# A minibinder for the helix and strands of a Pseudoalteromonas tunicata orphan protein

A single cysteine, the only one in the target sequence, sits on a helix flanked by polar residues and a neighboring strand. The target is an orphan protein from Pseudoalteromonas tunicata, possibly just one domain of it, and the binder was a 79-residue minibinder.

Target sequence: MKKTDKKMNTAVIKQLNALCDELTFTLTGFRYVSHTLEAKSTQYAITVLLYFDTPENKDAAQLKKGEIVALIQSLLLPTGLTVNEKEIKWLIE

Starting binder: MSEEELEELLERLKELAIDLTYYIYRLYKEEGSEVEEIYVRLSPKNRIILFYVTSVRDGEIDFHSYFYDLDSKKLKRAQ

Co-folded model of the target and the binder:
Amino acid sequence: MKKTDKKMNTAVIKQLNALCDELTFTLTGFRYVSHTLEAKSTQYAITVLLYFDTPENKDAAQLKKGEIVALIQSLLLPTGLTVNEKEIKWLIE
Amino acid sequence: MSEEELEELLERLKELAIDLTYYIYRLYKEEGSEVEEIYVRLSPKNRIILFYVTSVRDGEIDFHSYFYDLDSKKLKRAQ
Repeated sequence: MKKTDKKMNTAVIKQLNALCDELTFTLTGFRYVSHTLEAKSTQYAITVLLYFDTPENKDAAQLKKGEIVALIQSLLLPTGLTVNEKEIKWLIE
Repeated sequence: MSEEELEELLERLKELAIDLTYYIYRLYKEEGSEVEEIYVRLSPKNRIILFYVTSVRDGEIDFHSYFYDLDSKKLKRAQ
């Protein structure tokens, strides 16, 4: 169980590095991605946090929300995690 | 920014990452947790360093992320 949780988190980090690279090149003002991962009895609960330099750039990125959600879903597919809009937070830092 | 300036920034980030890794290790140890692993990502274009920390306390595994902003010089825990 604990070893499995660490293995899952490592797999998530690998995919989030790819996400970070992609968003850095395609989204103006994107700074970085982070996550939380919580083990539930039968599954994992993930939150993906996207950080932007300004509210304007965050709002502009959110106009492409559908494409960004699809990208996140595609990149996290190897982990088996399901990520929808409610698991994605859009923040300023 | 020139390629030379980017390389110098990267070297500075690497040095900071080493120091910050030791600092993070101390923070957890002082709170009674053992750090199992710190994965470090350098982002010179964004002038930040990301830390993904795996720790154990009383047999419980925890995951936390931190970022260091080179401009504000602050280390913060990401949600």

All structures here were computed, so every effect on binding is a prediction rather than a measurement. Each variant was built on and compared with the best design so far, which I call the template.

## The binder's strands and loops

The starting binder had no well-defined position on the target, so its residues had no dependable contacts. The first swap, S65V, lay in its third strand and was predicted to be affinity-neutral. Valine suits a strand, but the placement stayed uncertain and the template was unchanged.

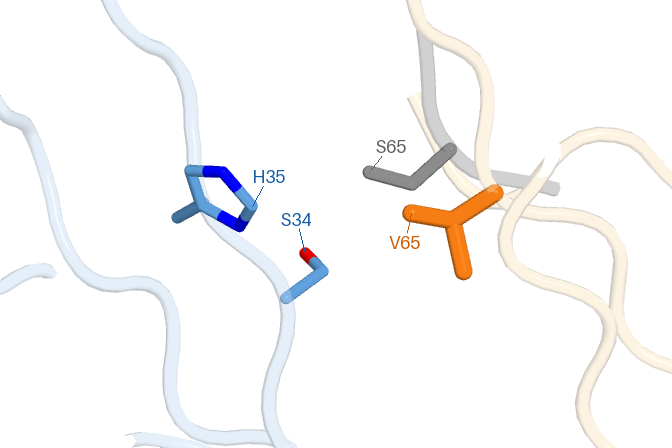
S65V near target Ser34 and His35, with the old side chain in gray, the new one in orange and target residues in blue. The close-ups each come from a single predicted structure, whose polar contacts are dashed; the text goes by what most predictions agree on, which may be fewer bonds.

E37L and G59Q replaced an acid in the first strand and a loop glycine, neither with a known partner. This variant was modelled as about as effective a binder as the template. It too failed to settle and was set aside.

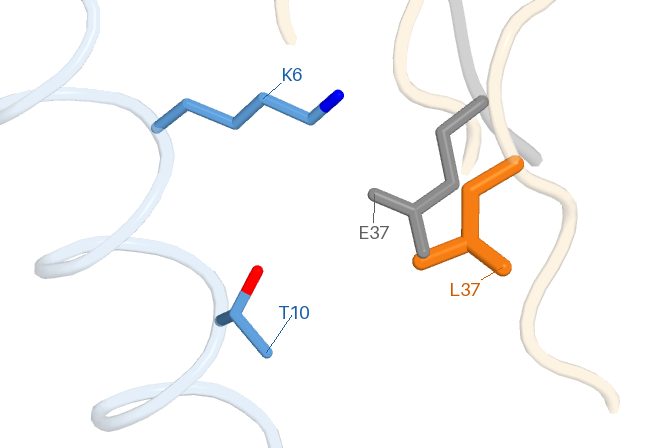
E37L with target Lys6 and Thr10.

N46M and Q79V made two polar loop positions hydrophobic, again with no established contacts to lose. Together they produced roughly equivalent predicted binding. No clear interface emerged, and neither was kept.

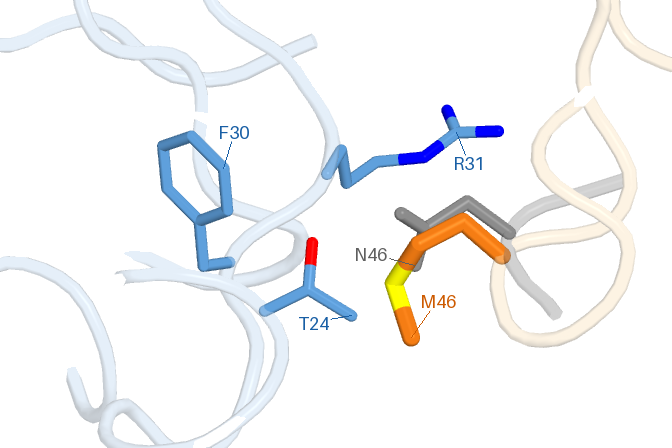
N46M with target Thr24, Phe30 and Arg31.

E37D shortened the first-strand acid, while F63L removed an aromatic ring from the third strand; neither original had a defined partner. The pair was predicted to reduce affinity and was dropped. With both complexes uncertain, the contacts offered no explanation.

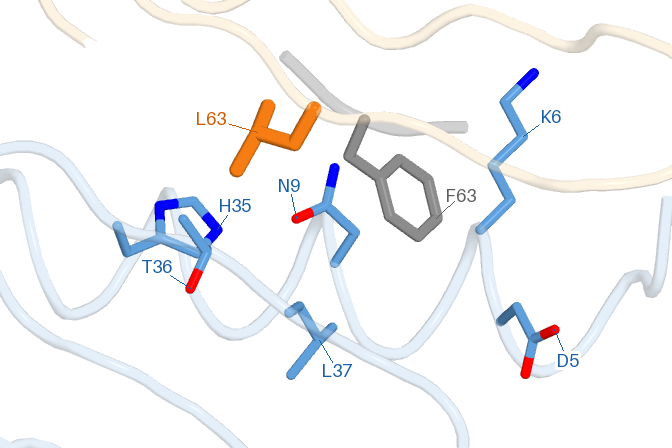
F63L with target Asp5, Lys6, Asn9 and His35.

N46Q lengthened the binder's unplaced loop asparagine by a methylene. The variant was computed to bind about as well as the template. Gln46 did lie against target Arg31, but that brought no evident advantage, and the asparagine stayed.

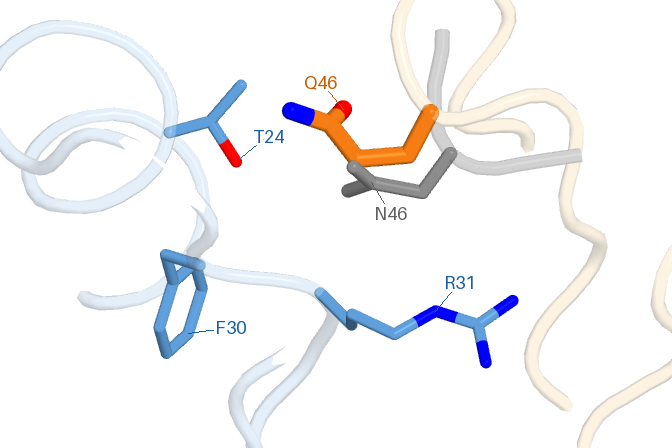
N46Q with target Thr24, Phe30 and Arg31.

I48L moved the branch point of a second-strand side chain that had no assigned contact. Predicted binding was essentially equivalent. The binder still lacked a convincing placement, and Ile48 remained.

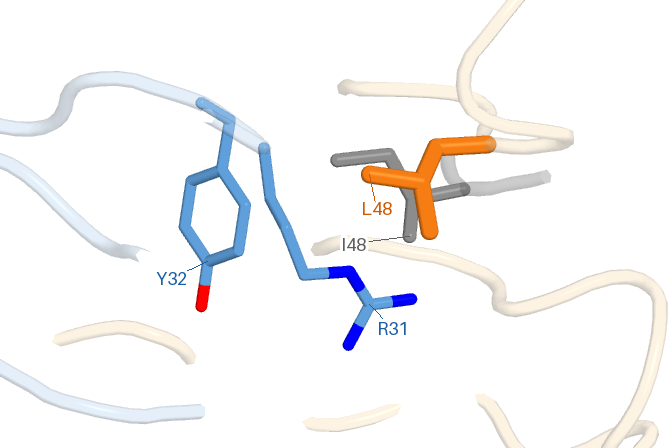
I48L with target Arg31 and Tyr32.

## Along the target helix and its neighboring strand

R41H and L50M changed the binder's first and second strands, where neither old residue had a reliable partner. For the complex, this was predicted to be a strongly affinity-enhancing change, and the variant became the template.

The binder now had a defined position. His41 rested on target Asn17 and hydrogen-bonded to Asp21, while Met50 packed against target Cys20, Tyr32 and Val33. A compact polar ring may fit against the helix better than a long arginine, and flexible methionine may adapt to the hydrophobic patch alongside. Since the swaps came together, neither can take the credit alone.

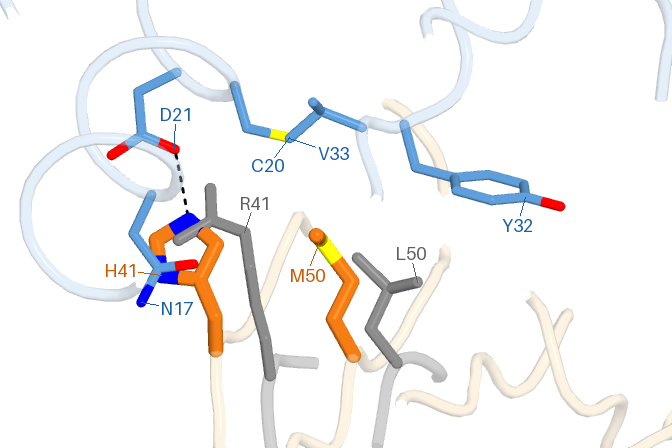
R41H and L50M with target Asn17, Cys20, Asp21, Tyr32 and Val33.

E37W replaced a binder glutamate that now formed a salt bridge with target Lys6. The variant was a weaker predicted binder and was discarded. Its placement became uncertain, probably because a bulky, neutral indole could not supply the charge pairing. The earlier leucine and aspartate had been tried in pairs, before any such bridge was evident.

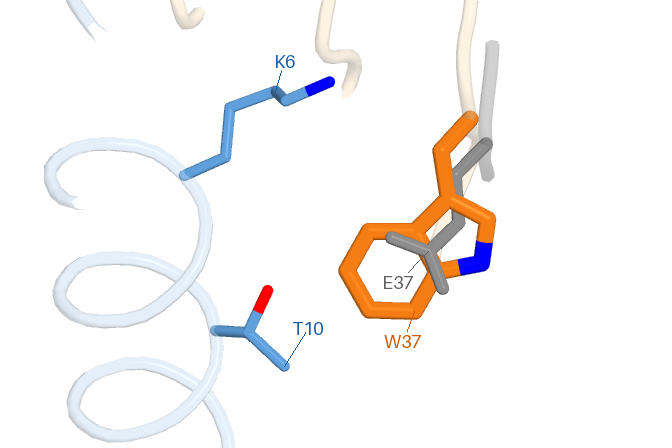
E37W with target Lys6 and Thr10.

N46I removed a binder amide that hydrogen-bonded to target Thr24 and the backbone of Phe30 and Arg31, while also packing against Thr24 and Arg31. It produced far looser predicted binding, and Asn46 was retained. The defined binding mode vanished, plausibly because isoleucine's side chain cannot make those hydrogen bonds. Methionine and glutamine had probably seemed harmless here because there was then no settled interface to disrupt.

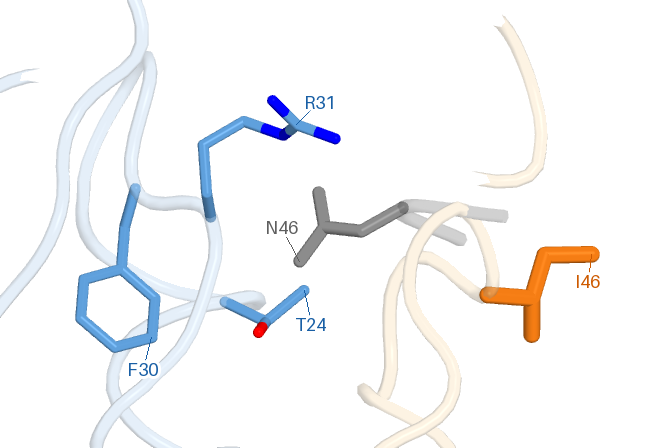
N46I laid onto the template's pose, with target Thr24, Phe30 and Arg31.

H41T and F67Q replaced the histidine engaging target Asn17 and Asp21, and a third-strand phenylalanine lying on target Tyr32 and Glu93. The combination was predicted to reduce affinity sharply and was not kept. No reliable placement survived. Threonine may be too short to reach Asp21, and glutamine lacks a ring to lay against Tyr32, but either loss could have dominated.

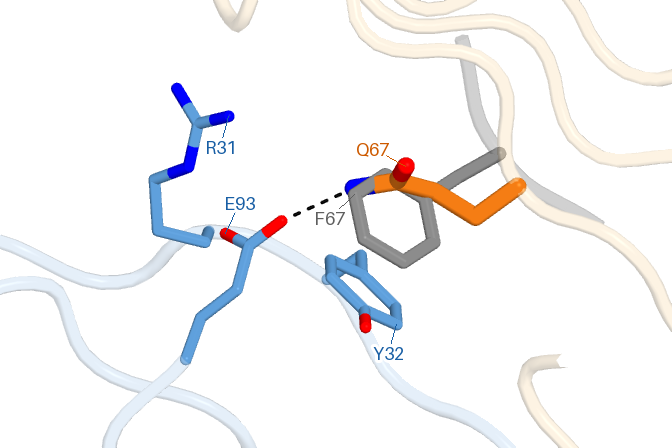
F67Q with target Arg31, Tyr32 and Glu93.

S43G and F67E removed a first-strand serine that only grazed target Thr24, along with the same ring on Tyr32 and Glu93. This variant was modelled as a much weaker binder and was dropped. Again the complex was ill-defined. Glutamate could be repelled by target Glu93, and glycine could loosen the binder's strand; their effects were not separated.

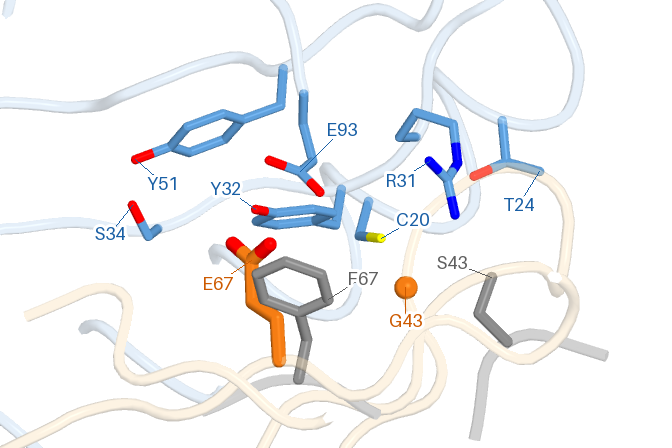
S43G and F67E laid onto the template's pose, with target Thr24, Tyr32 and Glu93.

## The two ends of the target helix

F63Y added a hydroxyl to the binder ring that packed against target Met1, Asp5, Lys6 and Asn9. It gave looser predicted binding, so phenylalanine stayed. Tyr63 hydrogen-bonded to the Lys6 backbone and still touched Lys6 and Asn9, but left Met1 and Asp5. Binder Tyr39 picked up target Lys14, while binder Asn46 and Tyr52 lost their packing on target Arg31 and His35, respectively. Accommodating the hydroxyl seems to have shifted the interface at a cost the new bond did not repay.

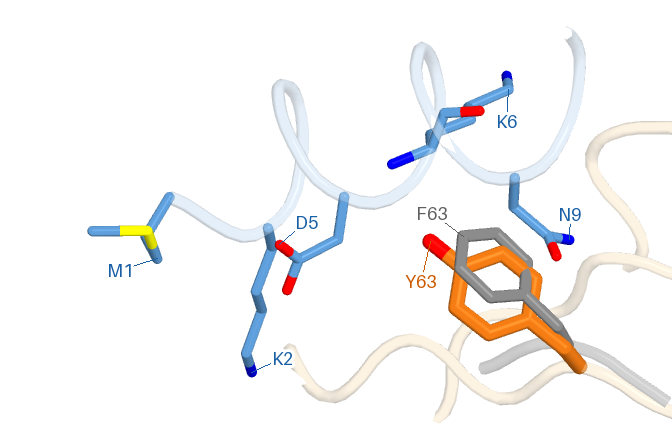
F63Y with target Met1, Asp5, Lys6 and Asn9.

S43N, at the helix's other end, enlarged the serine that just brushed target Thr24. This swap was predicted to enhance affinity greatly, and it entered the template. Asn43 hydrogen-bonded to Thr24, suggesting that the amide spanned a gap serine could not.

The neighbors adjusted too. Binder Glu37 packed on target Lys6, binder Tyr39 moved from target Ile13 to Thr10, and binder His41 reached target Cys20. Binder Met50 lost its packing on Cys20, as did binder Asn46 on target Arg31.

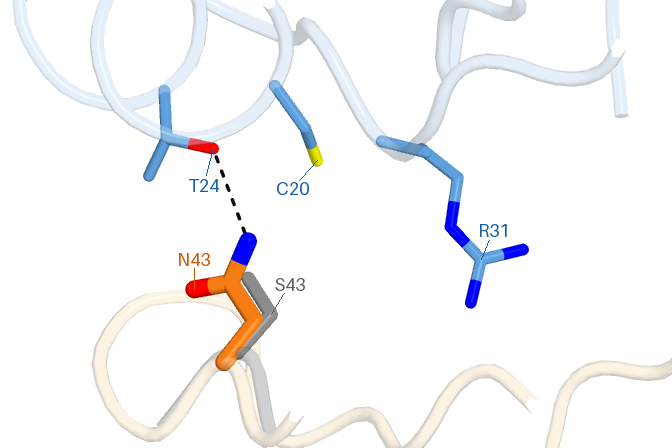
S43N with target Cys20, Thr24 and Arg31.

## The target strand from Arg31 to Thr36

Q79N shortened the binder's C-terminal glutamine, which packed on target Thr36 and Leu49 and hydrogen-bonded to Tyr51. The variant was a stronger predicted binder and became the template. Asn79 traded those contacts for a hydrogen bond to the backbone of target His35, and the backbone of binder Ala78 gained one to target Ser34. The shorter side chain probably let the tail lie closer along the target strand.

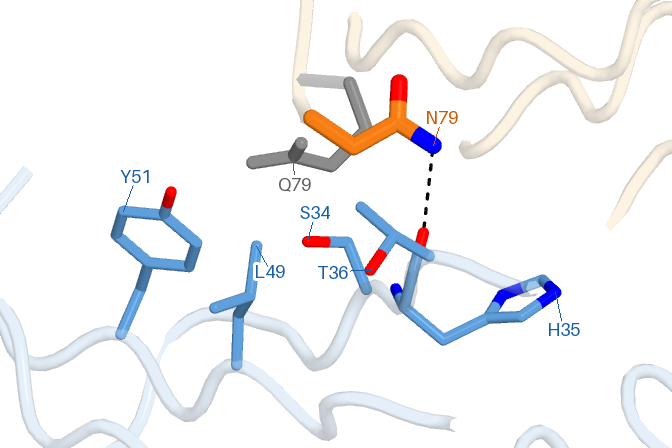
Q79N with target Ser34, His35, Thr36, Leu49 and Tyr51.

S65Y put a large ring in place of a binder serine that scarcely met target His35. Predicted binding was much looser, and the swap was rejected. Tyr65 packed on target Ser34 and His35 and hydrogen-bonded to the latter. However, binder Tyr52 lost His35 while gaining packing on target Asn17, and binder Phe63 lost target Asp5. The new ring apparently crowded out its neighbor. The smaller valine had been neutral, though only in the unsettled starting binder.

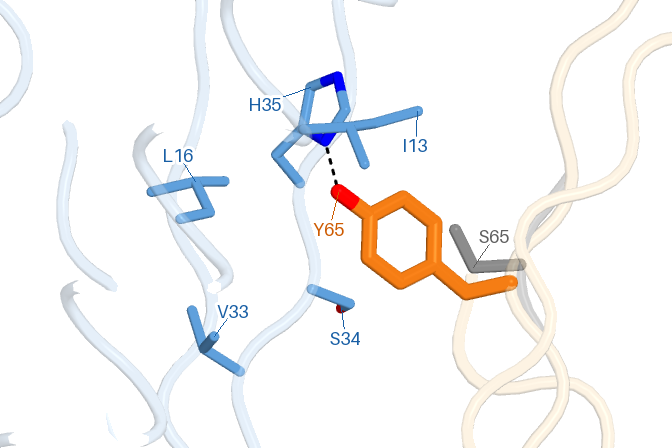
S65Y with target Ile13, Ser34 and His35.

F67W enlarged the binder ring on target Tyr32 and Glu93. It was computed to be a strongly affinity-reducing change, so Phe67 remained. Trp67 kept both partners, reached target Arg31 and hydrogen-bonded to Tyr32, yet binder Tyr52 again came off target His35. The indole may have disturbed the binder's seating, although the local contacts alone did not explain so large a loss.

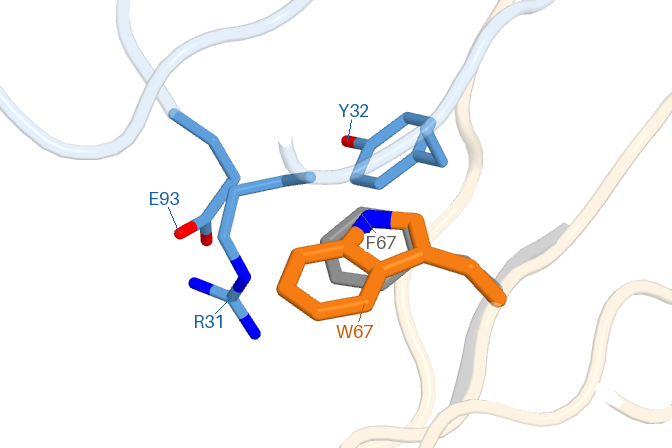
F67W with target Arg31, Tyr32 and Glu93.

E60D with F67W combined that ring swap with a shorter acid at a third-strand position in marginal contact with target Met1. The variant was a far weaker predicted binder and was not carried forward. Asp60 remained marginal, and Trp67 again packed on Tyr32 and Glu93 and hydrogen-bonded to Tyr32. Binder Lys76 lost its salt bridge to target Glu93. Given its effect alone, tryptophan was the likelier cause.

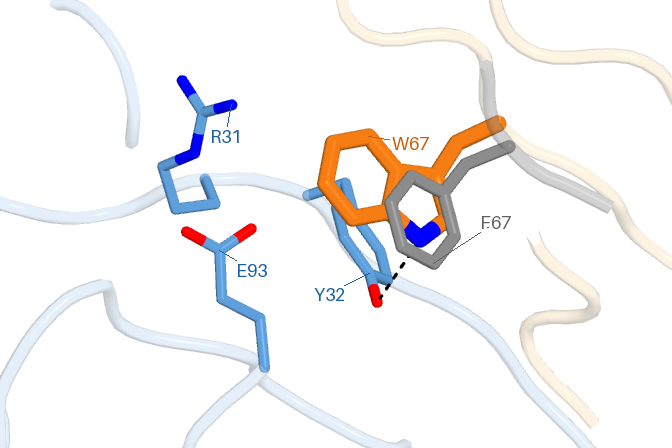
F67W, from the variant also carrying E60D, with target Arg31, Tyr32 and Glu93.

I48T and N79W replaced the isoleucine packed on target Arg31 and Tyr32 and the asparagine bonded to the His35 backbone. They produced far looser predicted binding, and the template stood. Thr48 hardly reached Arg31, while Trp79 lay on target Thr36 without the hydrogen bond. Binder Glu36 gained packing on target Lys6, but binder Phe67 and Lys76 both lost target Glu93. Reduced hydrophobic cover and a displaced tail could each have contributed.

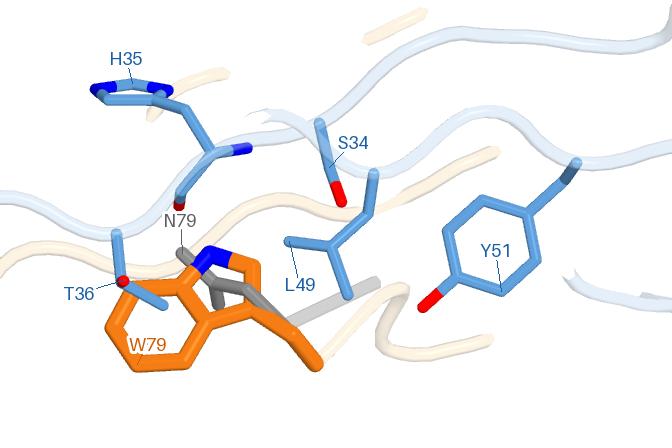
N79W with target Ser34, His35 and Thr36.

## The target's N-terminus

L9I changed a residue in the binder's first helix with no persistent target contact, and I61L changed a third-strand residue packed on target Met1. The pair was predicted to enhance affinity and became the template. Ile9 still had no steady partner, whereas Leu61 packed on target Met1 and Lys2 and formed a backbone-to-backbone hydrogen bond with Met1. Leucine may have let the target's terminus settle against the strand, though an indirect contribution from Ile9 cannot be excluded.

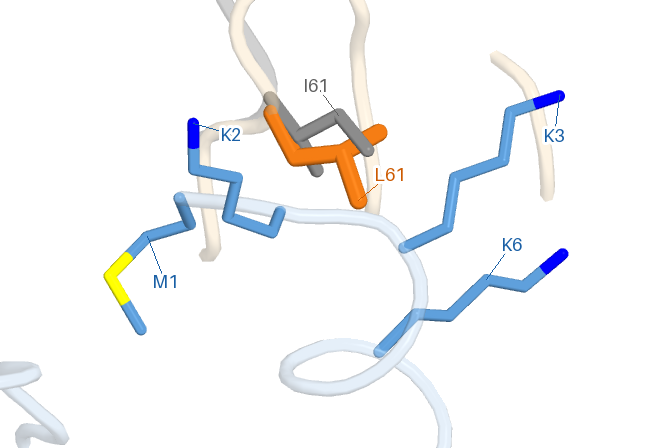
I61L with target Met1, Lys2, Lys3 and Lys6.

## What this target asks of a binder

The best design carried L9I, R41H, S43N, L50M, I61L and Q79N. It had a confidently modelled interface and was predicted to bind far better than the starting binder.

Final binder: MSEEELEEILERLKELAIDLTYYIYRLYKEEGSEVEEIYVHLNPKNRIIMFYVTSVRDGELDFHSYFYDLDSKKLKRAN

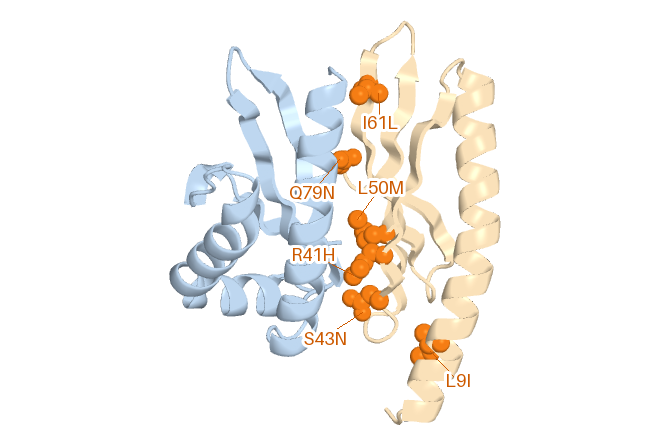
The final complex, with the target in pale blue, the binder in pale orange and side chains that differ from the start as orange spheres.

Along the target helix, the predictions favored polar side chains of suitable reach: binder His41 for target Asn17 and Asp21, and binder Asn43 and Asn46 for target Thr24, with Asn46 also bonding to the adjacent backbone. Binder Tyr39 and Tyr52 covered target Ile13. Toward the N-terminus, the preferred arrangement had binder Glu36 and Glu37 paired with target Lys6, and hydrophobic Leu61 and Phe63 against target Met1 and its neighbors.

Around target Arg31 and Tyr32, the models favored moderately sized hydrophobic groups, supplied by binder Ile48, Met50 and Phe67. Salt bridges bordered this patch, from binder Asp69 to target Arg31 and from binder Lys76 to target Glu93. A short amide at binder position 79 suited the backbone of target His35.

The predictions argued against replacing binder Glu37 or Asn46 with hydrophobic residues, and against extra bulk at 63, 65 or 67. Polar replacements at 48 and 67 also fared poorly, though only in paired swaps. The larger rings at 63, 65 and 67 each gained a hydrogen bond while predicted affinity fell, so a new contact was worth having only when the surrounding interface could accommodate it.